# Side-chain swaps in a minibinder against a bacterial phospholipid-binding protein

Target, a bacterial phospholipid-binding protein: MKARHLLPVLAAAITFPALSSPVMTLTSQDIQEGSRMAKHFVFNGFGCSGDNLSPQLSWNNAPKGTKSFAITAYDPDAPTGSGWWHWVALDIAADQHNVARGAAKQLKGVRELNNDYGFSGFGGACPPQGHGMHRYQFTVWALPFEKMEIPQGASNALVGFMLRANALEQATLTATYVNE

Starting minibinder, 68 residues: MRRFEELSEDVQAAILFAEAMQEHMSIPSKEEDPEAYEDFVREALQFLKDHGNIDEEEFEEALEYFGV

The target site consisted mostly of loops, with Asp75 and Trp84 contributed by strands. Its loops presented aromatic side chains (Phe43, Phe46, Tyr117, Phe119), prolines (Pro79, Pro127, Pro128) and smaller or more polar residues such as Ala78, Thr80, Gly118 and His131. All structures and outcomes here were computed, and none was measured experimentally.

Each candidate carried one swap and was compared with the running best, initially the starting design.

## The binder's loop and the helices facing target Phe46

The first candidate changed serine 26, in a binder loop, to methionine. The starting design had no reliable placement on the target, so the serine had no assignable partners. The swap was strongly favored by the calculation and became the running best. Met26 lay against target Pro79, Pro128 and His131. Its long, flexible, nonpolar side chain probably covered ring surfaces that a short, polar serine could not.

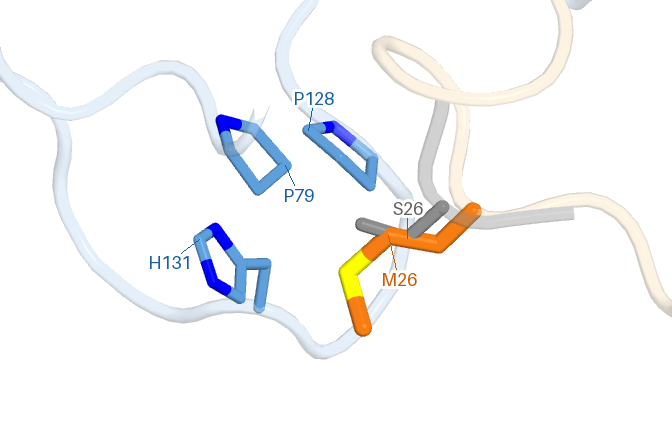
Binder serine 26 to methionine beside target Pro79, Pro128 and His131, with the old side chain gray, the new one orange and target residues blue. Here and below, any dashes link polar atoms that lie close in one sampled model; the text goes by what most predictions agree on, which may be fewer bonds.

Next, methionine 21 in the binder's first helix was changed to leucine. The methionine had touched target Phe46, Trp84 and Tyr117. The predicted effect was strongly negative, and Met21 stayed. The complex could no longer be modelled with confidence. Since both residues are hydrophobic, shape was the likely issue: unbranched methionine can bend between aromatic rings where the shorter, forked leucine may not fit.

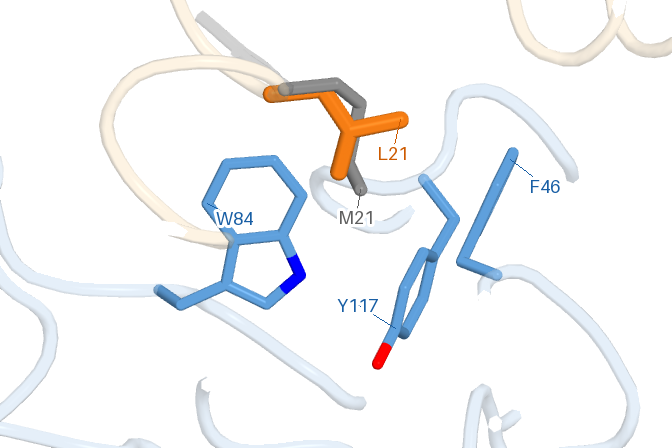
Binder methionine 21 to leucine, with target Phe46, Trp84 and Tyr117.

Back in the binder's loop, methionine 26 to glycine replaced the residue lying on target Pro79, Pro128 and His131. This was predicted to be highly deleterious and was dropped. No dependable binding arrangement emerged. Glycine has no side chain to bury and also loosens the backbone, and either could have contributed.

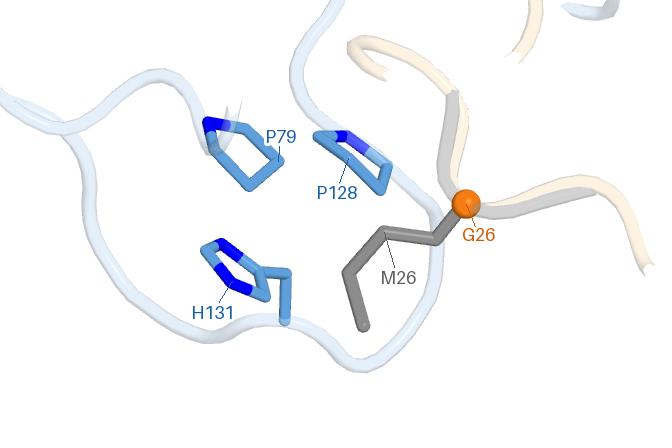
Binder methionine 26 to glycine, with target Pro79, Pro128 and His131.

In the binder's second helix, phenylalanine 40, which rested against target Phe46, was swapped to glutamine. The calculation heavily disfavored this candidate, so Phe40 was retained. The binder's position became uncertain, plausibly because a polar amide was a poor substitute for a broad, nonpolar ring against another phenylalanine.

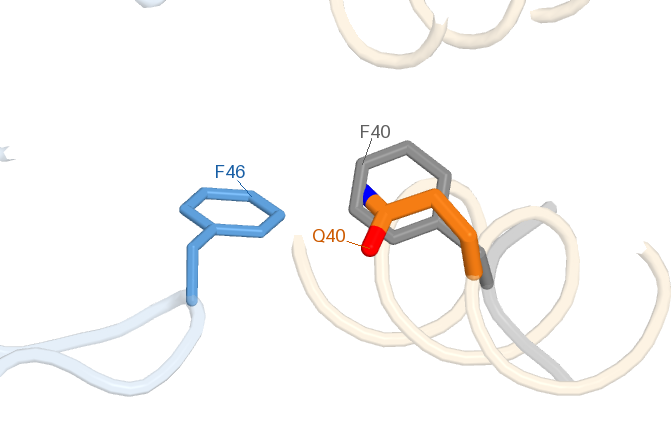
Binder phenylalanine 40 to glutamine, with target Phe46.

## The second helix at target Phe119

Farther along that binder helix, histidine 51 was changed to leucine. The histidine had been in contact with target Phe119. This swap was expected to enhance affinity and was carried forward. Leu51 met the same ring, suggesting that the gain came from a better match to an existing partner. An aliphatic side chain can cover a phenyl ring without taking polar nitrogens out of water.

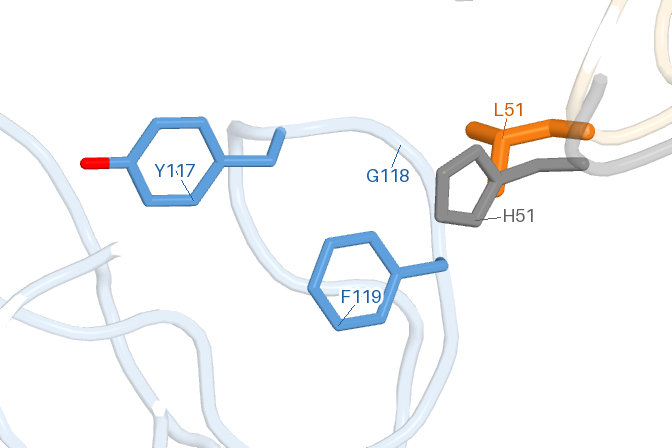
Binder histidine 51 to leucine, with target Tyr117, Gly118 and Phe119.

## The first helix at target Thr80 and Trp84

Glutamate 23 to histidine altered a residue of the binder's first helix that leaned on target Thr80. A large negative effect was predicted, and the glutamate was kept. The candidate could not be placed reliably, and the original contact did little to explain why. Glutamate's flexibility or charge may have mattered.

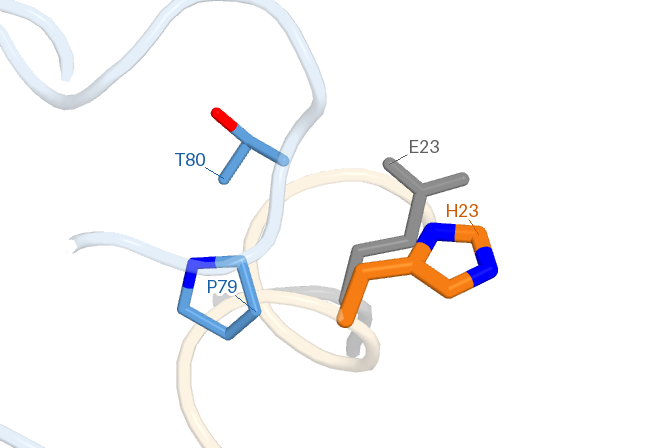
Binder glutamate 23 to histidine, with target Pro79 and Thr80.

Its neighbor in the binder, histidine 24, sat against target Ala78 and Trp84 and was swapped to valine. The change was expected to reduce affinity sharply, leaving the running best as it was. There was no trustworthy complex to inspect. Valine may have been too short to span those partners, and its branching near the backbone is also poorly suited to a helix.

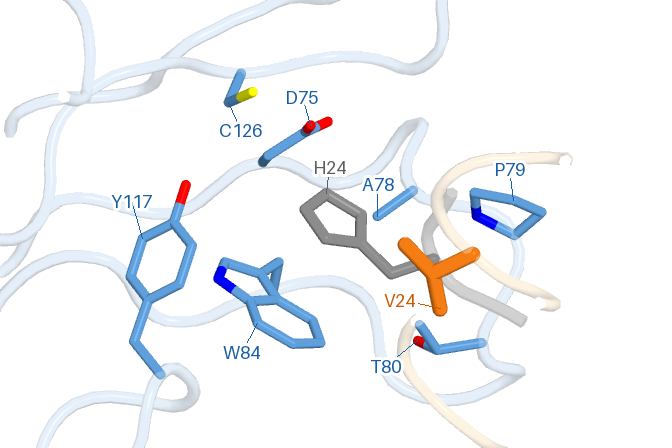
Binder histidine 24 to valine, with target residues including Asp75, Ala78 and Trp84.

Another candidate changed the same histidine 24 to phenylalanine, again opposite target Ala78 and Trp84. It was strongly disfavored by the calculation, and His24 remained. The binding geometry was again unresolved, so a flat ring alone appeared insufficient. Histidine's compact ring and polar nitrogens may both have suited this spot, although no hydrogen bond to the target was identified for it.

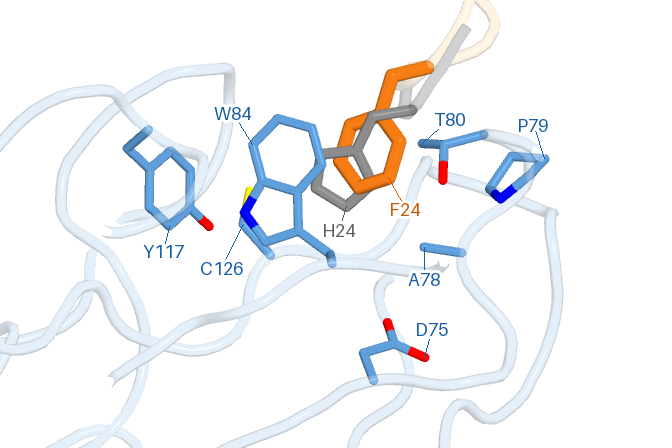
Binder histidine 24 to phenylalanine, with target residues including Ala78, Thr80 and Trp84.

## Target Phe119 and the proline patch

Leucine 51, the second-helix binder residue touching target Phe119, was then changed to isoleucine. The predicted effect was positive, making this the running best. Ile51 kept Phe119 as its partner. The two side chains are isomers, so moving the branch point presumably gave a closer fit to the ring, though the contacts themselves did not distinguish them.

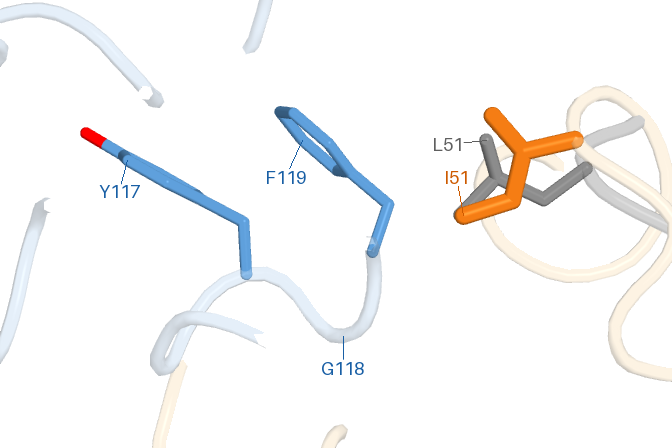
Binder leucine 51 to isoleucine, with target Tyr117, Gly118 and Phe119.

Methionine 26 to asparagine revisited the binder loop where it met target Pro79, Pro128 and His131. Affinity was expected to fall steeply, and the swap was discarded. The binder lacked a convincing placement. Together with serine and glycine, the short, polar asparagine suggested that this patch called for reach and nonpolar surface.

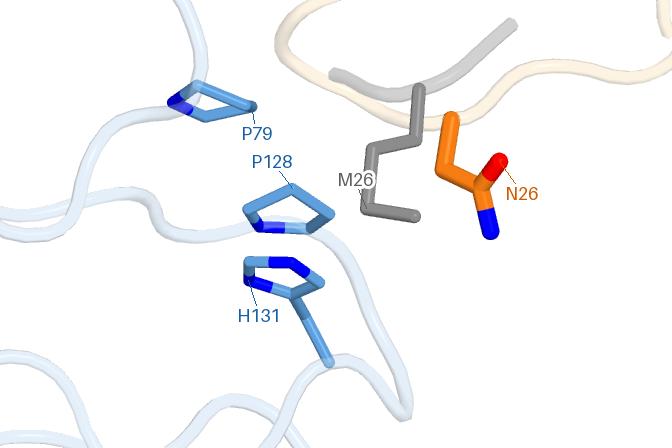
Binder methionine 26 to asparagine, with target Pro79, Pro128 and His131.

The next swap was binder isoleucine 51 to valine, at the contact with target Phe119. It was predicted to be markedly deleterious, so Ile51 stayed. Val51 made no consistent contact with the target, while binder His24 picked up one with target Thr80. Valine branches like isoleucine but is one carbon shorter, and that carbon probably provided the reach to Phe119.

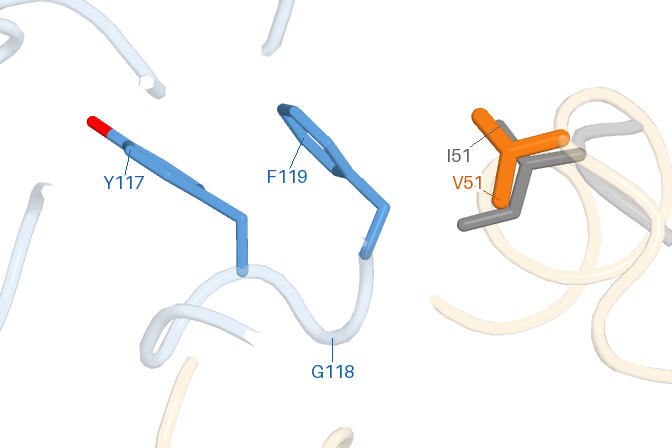
Binder isoleucine 51 to valine, with target Tyr117, Gly118 and Phe119.

## Both helices along the aromatic surface

Glutamate 43, which lay against target Phe46 from the binder's second helix, was changed to glycine. The calculation disfavored this by a wide margin, and it was not kept. No reliable complex was obtained. Despite its charged tip, glutamate has methylene groups that can rest on a ring. Glycine removed these and may also have destabilized the helix.

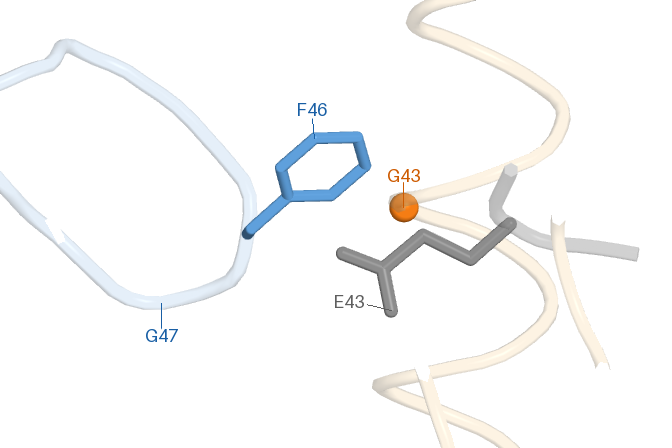
Binder glutamate 43 to glycine, with target Phe46 and Gly47.

In the binder's first helix, methionine 21 to arginine replaced the side chain nestled among target Phe46, Trp84 and Tyr117. The predicted effect was large and negative, and Met21 was again retained. The candidate's orientation on the target was uncertain. Arginine is long and flexible, but burying its bulky, charged end probably cost more than any attraction to the rings could repay.

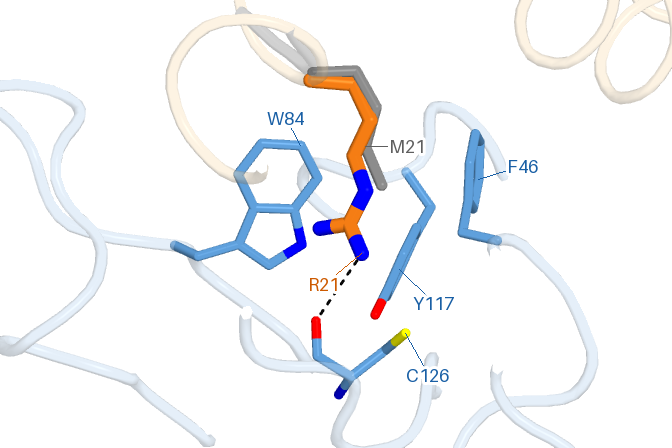
Binder methionine 21 to arginine, with target Phe46, Trp84, Tyr117 and Cys126.

Leucine 48 in the binder's second helix, which grazed target Tyr117, was swapped to alanine. This was predicted to be beneficial and joined the running best. Ala48 had no persistent target contact, but binder Ala20, on the first helix, now touched target Trp84. Removing bulk may have let the helices settle differently against the site, making the benefit an indirect one.

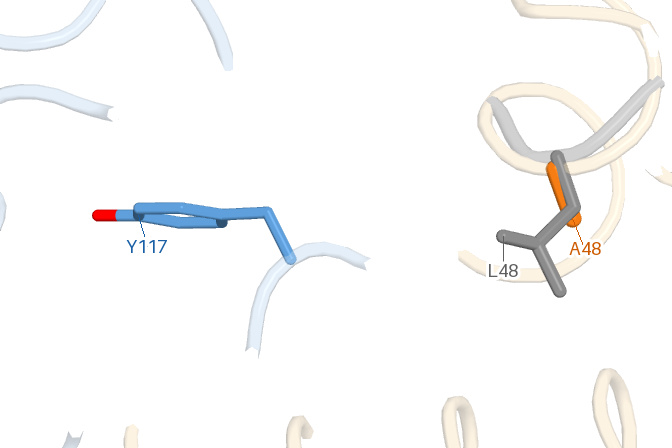
Binder leucine 48 to alanine, with target Tyr117.

Binder isoleucine 51, still resting on target Phe119, was changed to tyrosine. The swap was expected to reduce affinity greatly and was set aside. Tyr51 maintained contact with Phe119, and binder Glu43 gained a hydrogen bond to the backbone of target Phe46, but binder Phe17 lost its contact with target Trp84. The larger ring likely shifted the binder, disturbing packing that the added hydrogen bond could not replace.

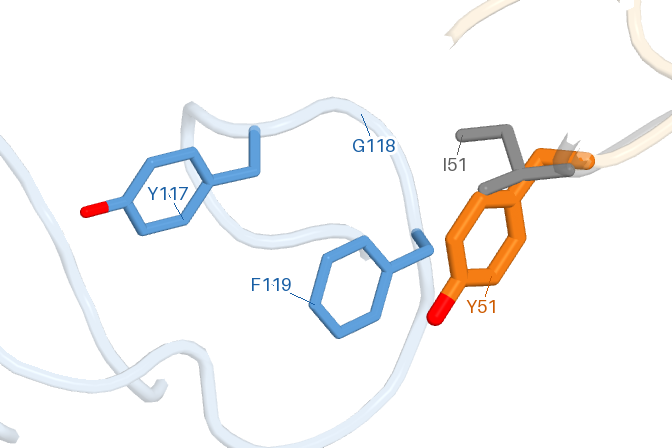
Binder isoleucine 51 to tyrosine, with target Tyr117, Gly118 and Phe119.

## The interface as a whole

The best design overall combined serine 26 to methionine, leucine 48 to alanine and histidine 51 to isoleucine. The calculation strongly favored it over the start, and its interface was modelled with confidence.

Its sequence: MRRFEELSEDVQAAILFAEAMQEHMMIPSKEEDPEAYEDFVREALQFAKDIGNIDEEEFEEALEYFGV

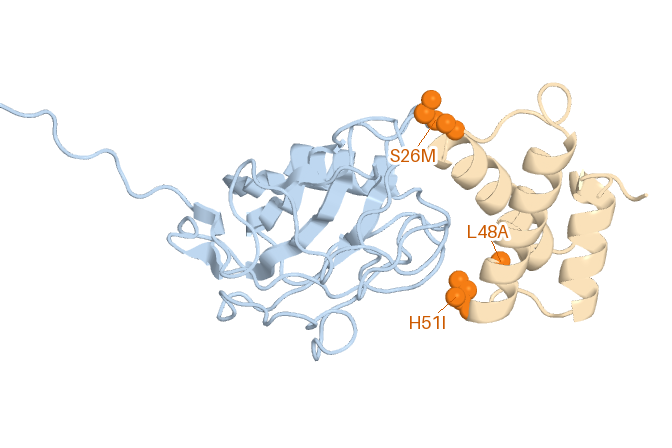
The whole final complex, with the target pale blue, the binder pale orange and side chains that differ from the start as orange spheres.

The predictions favored a binder that covered the target's aromatic and proline rings with closely fitted, mostly nonpolar side chains. On the first helix, that meant Phe17 and a flexible Met21 against target Phe46, Trp84 and Tyr117, with Ala20 and His24 also meeting Trp84 and Glu23 on target Thr80. In the loop, it meant a long, nonpolar Met26 across target Pro79, Pro128 and His131.

On the second helix, an aromatic Phe40 joined Glu43 and Ala44 around target Phe46, while binder Phe47 touched target Phe43, Phe46, Tyr117 and Phe119. A small residue was preferred at binder position 48, and a medium-sized aliphatic one, especially isoleucine, at 51. Just beyond, binder Asn53 formed a hydrogen bond to the backbone of target Gly118. Binder Phe17, Ala20, Ala44, Phe47 and Asn53 were never varied, so their roles rested on modelled contacts alone.

The predictions disfavored leucine or arginine at binder position 21, histidine at 23, valine or phenylalanine at 24, a short or polar residue at 26, glutamine at 40 and glycine at 43. At 51, valine appeared too small and tyrosine too large. Even among hydrophobic residues, the favored choice seemed to depend on length and branching.